Researcher: The target is a protein tyrosine phosphatase family protein from Verrucomicrobiae.

Target sequence: MSNLEHIRNFLRINDQLATSGMPKPEDFVAMQRSGFEVVINLALPTSDDAVSNEGELVSAQGMTYVHIPVKFEAPQTSDFERFSRMLRACDGQKVFVHCAANFRVSAFVFLHRVRHGADRSVAEQDLTRVWEPDDRWREFLNNSLLGWGLPPLQNNSP

Starting nanobody, numbered sequentially along the chain: EVQLQASGGGLVQPGGSLRLSCAASGITGSFLLMSWYRQAPGKQREVVATITSGGRTNYQDSVEGRFTISRDMAKNTVYLQMNSLKPEDTAVYFCNAWLYDGELKNYWGQGTQVTVSS

Modeller: The structures and binding effects here are a model's predictions, presumably reasonable, but never measured.

Researcher: Is pairing Ser53Val in the binder's CDR2 with Leu104Val in CDR3 bad news for binding?

Modeller: Yes, predicted binding suffers badly, so the starting design remains the running best. Ser53 only grazes the target's Glu132, while Leu104 rests against its Phe72 and Phe103. The shorter valine may not reach those rings, but no reliable pose emerges, and neither replacement can be blamed alone.

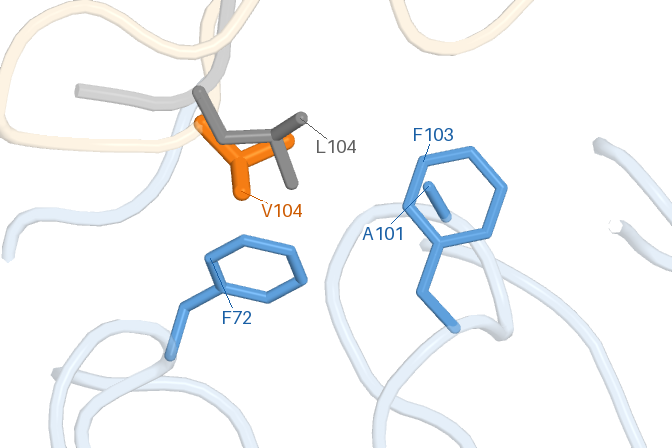
Leu104Val near the target's Phe72 and Phe103, with the old side chain gray, the new one orange and target residues blue. Here and below, any dashes link polar atoms that lie close in one sampled model; a bond that most other predictions lack is treated as absent in the text.

Researcher: If we make Tyr100Phe in CDR3, do we lose affinity?

Modeller: No, we are predicted to gain it, and this becomes the running best. Tyrosine lies against the target's Phe72 and hydrogen bonds to its Arg136. Phenylalanine gives up that bond but packs against Phe72, Glu73 and Arg136, suggesting that the ring's fit matters more than the hydroxyl's bond.

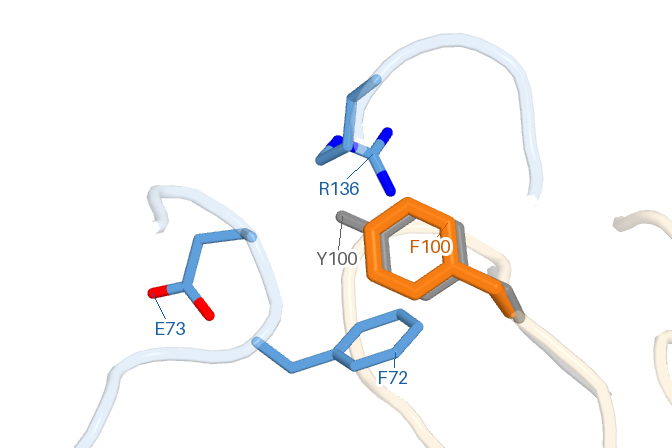
Tyr100Phe beside the target's Phe72, Glu73 and Arg136.

Researcher: What's the binding outcome of Thr52Gly in CDR2?

Modeller: A predicted improvement, which we carry forward. Threonine touches the target's Trp131 and hydrogen bonds to its Glu132. Glycine makes little contact, but the backbones of binder Gly55 and Arg56 now bond to Glu132, perhaps because the loop has room to close around it. Binder Leu32 also reaches target Asp134, while binder Asn58 loses its bond to the target's Arg129 backbone.

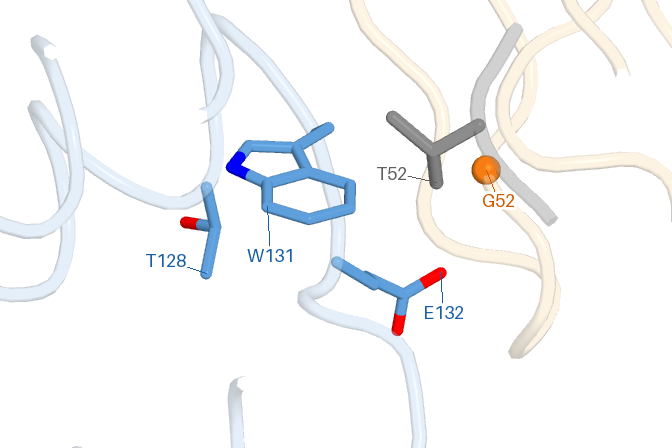
Thr52Gly with the target's Thr128, Trp131 and Glu132.

Researcher: Can Gly52Ser be regarded as beneficial for engaging the target?

Modeller: No, it is predicted to be detrimental, so glycine stays. Serine makes its own hydrogen bond to the target's Glu132, but binder Gly55 and Arg56 lose their backbone bonds to it, and Arg56 its packing there. As with threonine, a hydroxyl here seems to compete with a better backbone grip.

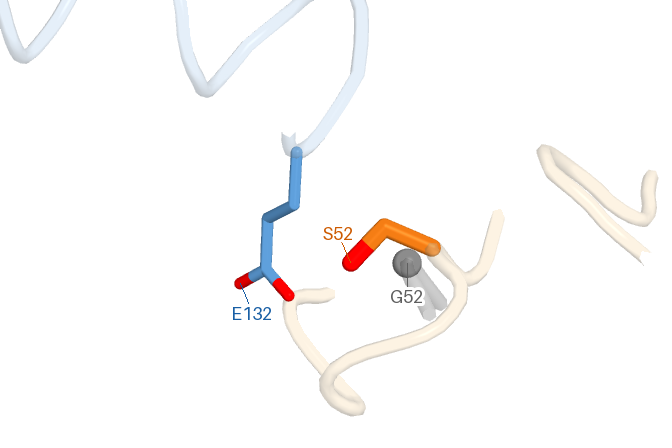
Gly52Ser next to the target's Glu132.

Researcher: Frankly, is Gly55Ala in CDR2 with Lys105Asp in CDR3 bad news?

Modeller: Yes, predicted binding suffers severely, and we keep neither. Gly55 offers its backbone to the target's Glu132, and Lys105 forms a salt bridge with its Asp48. Alanine could strain the loop and aspartate could repel Asp48, but the pose is too uncertain to show either.

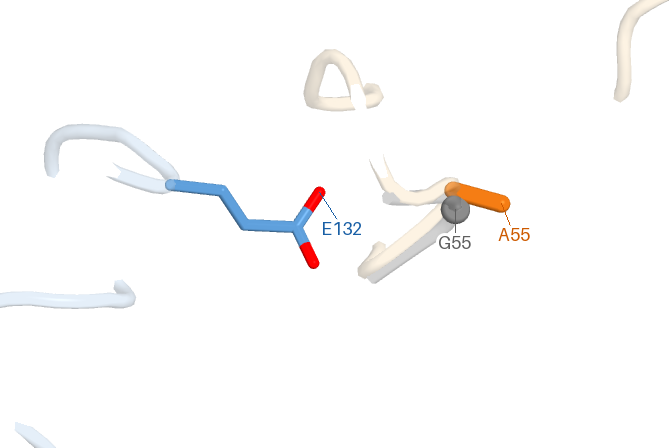
Gly55Ala near the target's Glu132.

Researcher: Do we lose affinity with Gly54Arg in CDR2?

Modeller: No, modelled affinity rises, giving a new running best. Arginine keeps glycine's backbone bond to the target's Glu132 and adds packing against both Glu132 and Arg138. That extra contact apparently outweighs having its positive charge close to Arg138.

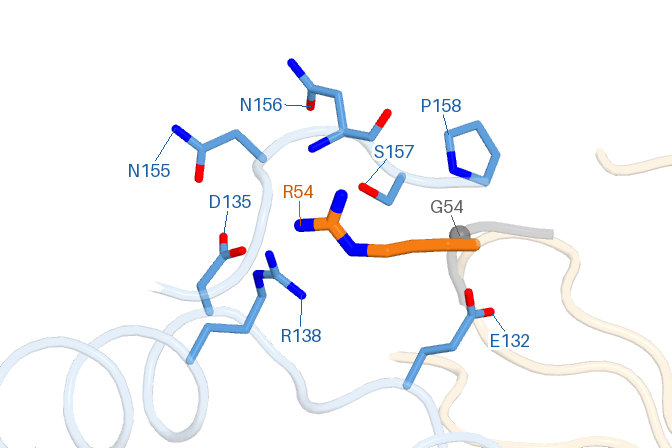
Gly54Arg among target residues including Glu132, Asp135 and Arg138.

Researcher: What does Ser53Asn do to binding?

Modeller: No meaningful shift is predicted, so serine stays. By now Ser53 hydrogen bonds to the backbone of the target's Glu132, and asparagine does likewise. Either small polar side chain seems able to do that job.

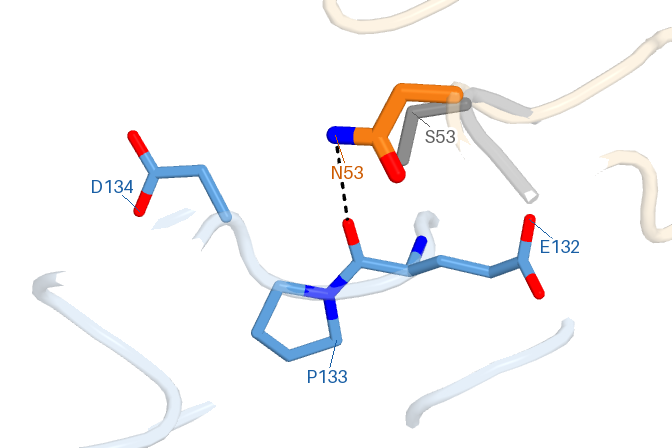
Ser53Asn alongside the target's Glu132, Pro133 and Asp134.

Researcher: Would Leu32Arg in CDR1 benefit target engagement?

Modeller: No, it is predicted to be highly detrimental and is dropped. Leucine nestles against the target's Phe72 and Phe103. With arginine the nanobody takes a different pose, in which the new residue bonds to target Asn143 and touches Leu146. The aromatic patch probably cannot accommodate a long, charged side chain here.

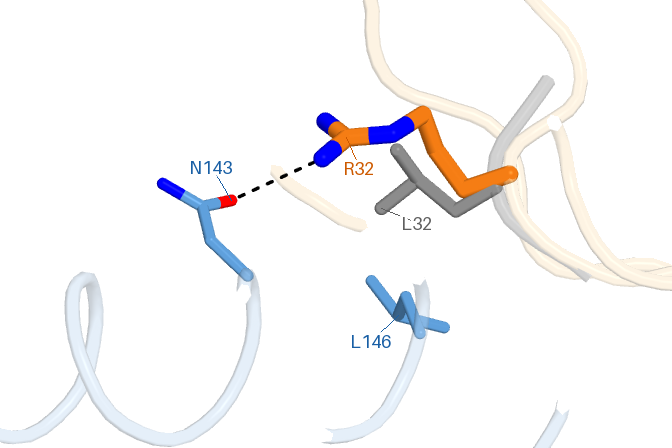
Leu32Arg with the target's Asn143 and Leu146, the old binder laid onto the new pose.

Researcher: Is Leu32Pro bad news for binding?

Modeller: Yes, predicted binding suffers greatly, so Leu32 stays. Proline still touches the target's Phe103 but trades Phe72 for Trp131, and binder Ser53 loses its bond to the target's Glu132 backbone. Being nonpolar is apparently not enough: leucine's reach and less constrained backbone may both matter.

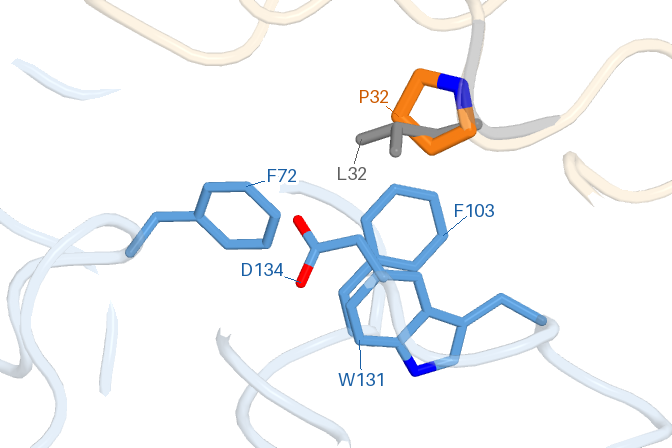
Leu32Pro amid the target's Phe72, Phe103, Trp131 and Asp134.

Researcher: If we make Phe100Val, does affinity drop?

Modeller: Yes, predicted affinity falls, and phenylalanine is retained. Valine keeps contact with the target's Phe72 but loses Glu73 and Arg136. It is probably too small to span the surface that a ring covers.

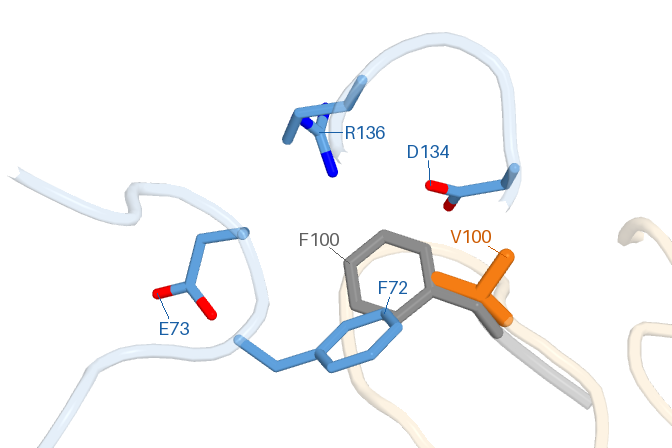
Phe100Val facing the target's Phe72, Glu73 and Arg136.

Researcher: What's the outcome of Leu33Gln in CDR1 together with Gly52Ala?

Modeller: No real shift in predicted binding, so the running best stands. Glutamine keeps leucine's contact with the target's Phe103 and adds hydrogen bonds to Asn9 and the Val130 backbone. Alanine sits against target Glu132, which glycine only brushes. Binder Asn106 gains bonds to target Arg8 and Asp48, while binder Arg56 loses its bonds to target Thr128 and Glu132. Gains and losses may cancel, though we cannot separate the replacements.

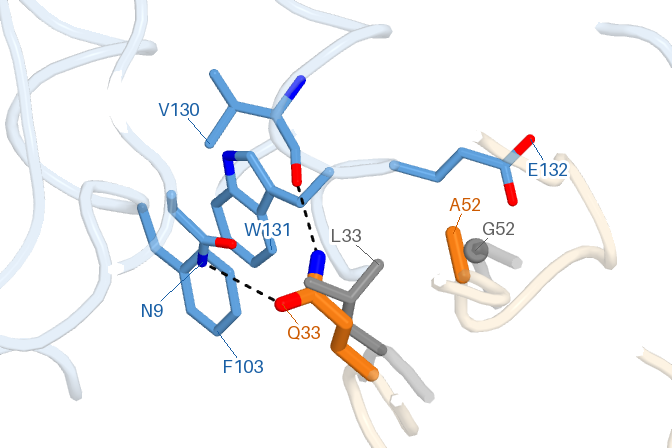
Leu33Gln and Gly52Ala with the target's Asn9, Phe103, Val130 and Glu132.

Researcher: Can Gly55Glu be considered beneficial?

Modeller: No, the prediction is that it harms binding, so we keep glycine. The backbone bond to the target's Glu132 survives, so the contacts don't explain the loss. An acid near Glu132 may be unwelcome, or the loop may need glycine's flexibility.

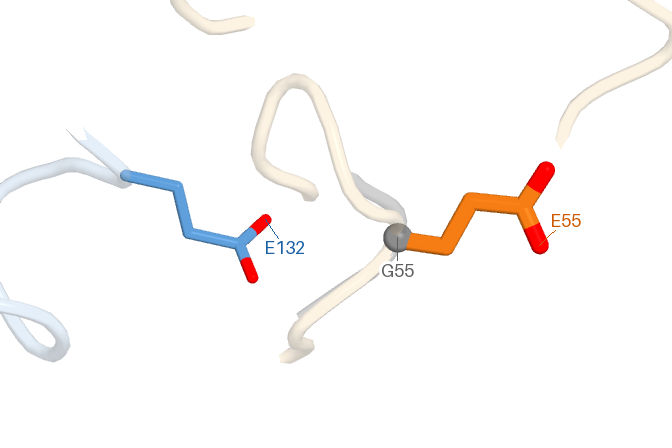
Gly55Glu close to the target's Glu132.

Researcher: Is combining Leu32Pro with Arg54Leu bad news?

Modeller: Yes, predicted binding suffers heavily, and both are discarded. Proline again swaps the target's Phe72 for Trp131, while Leu54 holds on to target Glu132 but loses Arg138. Binder Ser53 loses its bond to target Glu132, and binder Phe100 its contact with target Arg136. Proline alone already causes a large predicted loss, so this says little about Leu54.

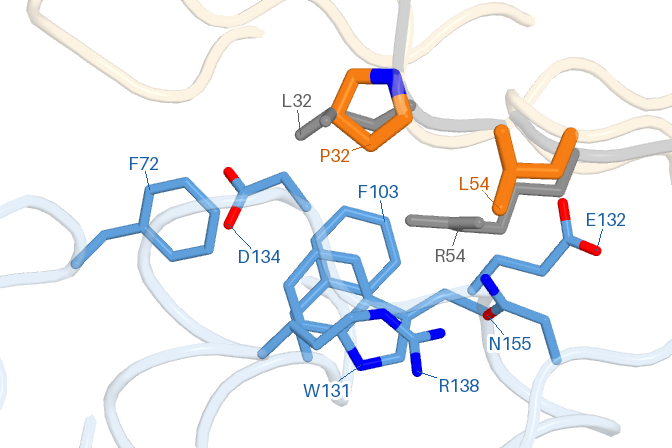
Arg54Leu and Leu32Pro with target residues including Phe72, Trp131, Glu132 and Arg138.

Researcher: Does Asn58Lys in CDR2 cost us affinity?

Modeller: Yes, modelled affinity falls, so asparagine stays. It lightly touches the target's Thr128 and Arg129, whereas lysine only skims Arg129. Such faint contacts explain little, though a positive charge beside Arg129 could be unfavorable.

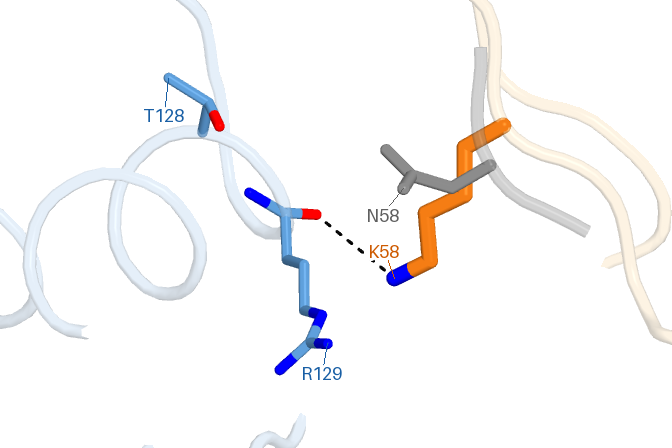
Asn58Lys near the target's Thr128 and Arg129.

Researcher: What's the binding outcome of Ser53Leu plus Arg56Lys, both in CDR2?

Modeller: An improvement is predicted, and the pair joins the running best. Where serine bonds to the backbone of the target's Glu132, leucine bonds to that residue through its own backbone and also packs against Asp134. Lysine loses arginine's hydrogen bond to target Thr128 but keeps the packing on Thr128 and Glu132 and the backbone bond to Glu132. Binder Arg54 gains a bond to the target's Pro133 backbone. The loop seems better seated, though neither replacement can take the credit alone.

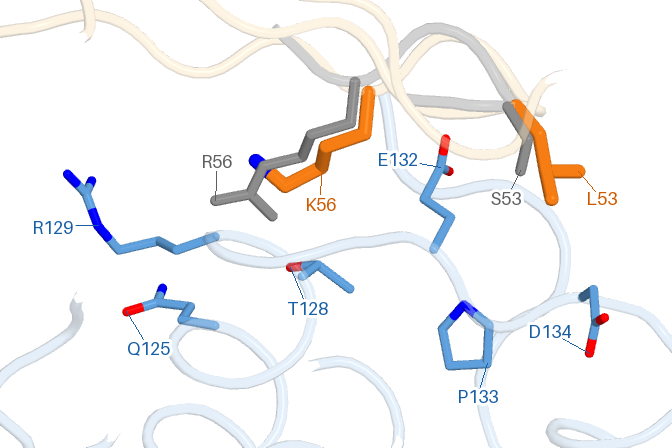
Arg56Lys and Ser53Leu along the target's Thr128, Glu132, Pro133 and Asp134.

Researcher: Is Trp98Leu in CDR3 beneficial for engaging the target?

Modeller: No, it is strongly detrimental in the prediction, so tryptophan stays. Its broad ring covers the target's Arg8, Ala101 and Phe103, while leucine reaches only Phe103. Binder Tyr37, Asn96 and Asn106 pick up bonds to Arg8, but binder Leu53 and Arg54 lose their backbone bonds to target Glu132, and Leu53 comes off target Asp134. Tryptophan's bulk may help position the whole interface.

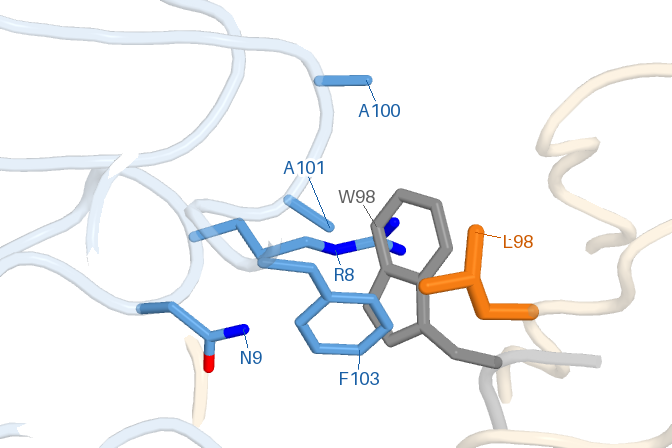
Trp98Leu with the target's Arg8, Ala101 and Phe103.

Researcher: Is going back with Phe100Tyr bad news?

Modeller: No, the predicted news is neutral, and we stay with phenylalanine. Tyrosine now packs against the target's Phe72, Glu73 and Arg136 just as phenylalanine does. So phenylalanine's earlier advantage seems to depend on the surrounding design, and either ring can serve.

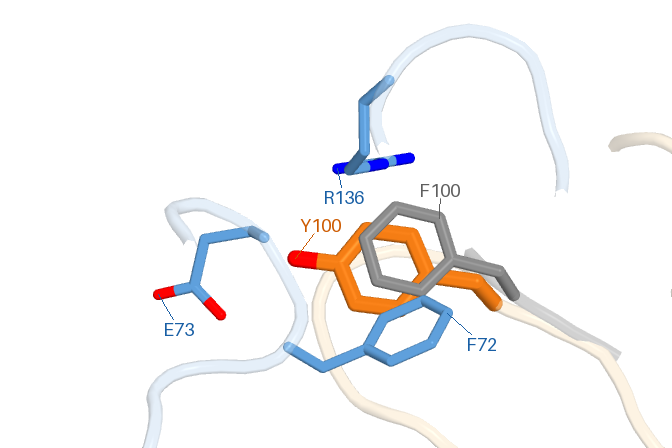
Phe100Tyr against the target's Phe72, Glu73 and Arg136.

Researcher: If we make Arg54Ser, do we lose affinity?

Modeller: Yes, predicted affinity falls sharply, so arginine stays. Serine keeps the backbone bond to the target's Glu132, adds a side-chain bond to it and touches Ser157, but loses arginine's packing on Glu132 and its bond to Pro133. Binder Gly55 and Lys56 lose their backbone bonds to Glu132, and binder Asn58 comes off target Arg129. As at position 52, a hydroxyl bonding to Glu132 appears to displace the backbone grip.

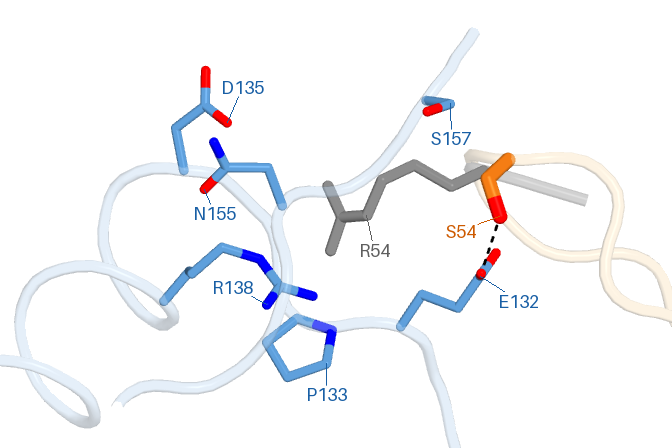
Arg54Ser with target residues including Glu132, Pro133, Arg138 and Ser157.

Researcher: Which design comes out best overall?

Modeller: The one carrying Thr52Gly, Ser53Leu, Gly54Arg, Arg56Lys and Tyr100Phe. It is predicted to bind far better than the start, with a confidently modelled interface.

Final sequence: EVQLQASGGGLVQPGGSLRLSCAASGITGSFLLMSWYRQAPGKQREVVATIGLRGKTNYQDSVEGRFTISRDMAKNTVYLQMNSLKPEDTAVYFCNAWLFDGELKNYWGQGTQVTVSS

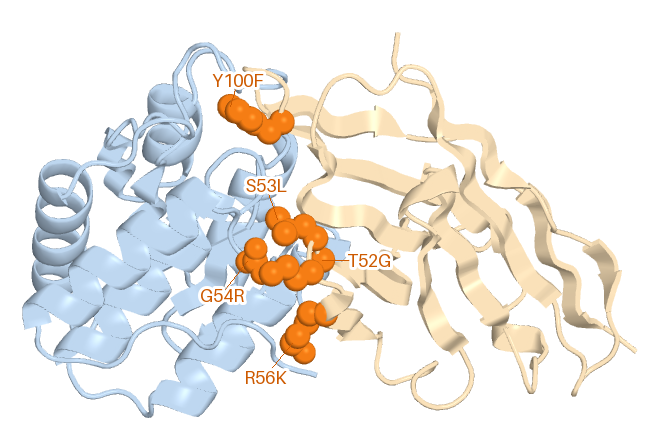
The whole final complex, with the target pale blue, the binder pale orange and side chains that differ from the start as orange spheres.

Researcher: So what does this target want from a binder?

Modeller: The predictions favor covering its Phe72 and Phe103 patch with sizeable nonpolar side chains: leucine at binder position 32, tryptophan at 98 and an aromatic ring at 100. Binder Leu104 and Leu33 also sit on this patch, though neither is tested alone. At the edge, the binder's framework Gln44 bonds to target His6.

They also favor gripping the target's Glu132 with the backbone of binder residues 53 to 56. That goes with glycine at 52 and 55, arginine at 54, and leucine at 53 paired with lysine at 56, while Asn58 lies against the target's Thr128 and Arg129.

The changes to avoid, by these predictions, are arginine or proline at 32, small or non-aromatic side chains at 98 and 100, glutamate at 55 and lysine at 58. Hydroxyls at 52 or 54 are disfavored too, since their own bond to the target's Glu132 seems to cost the loop its backbone hold.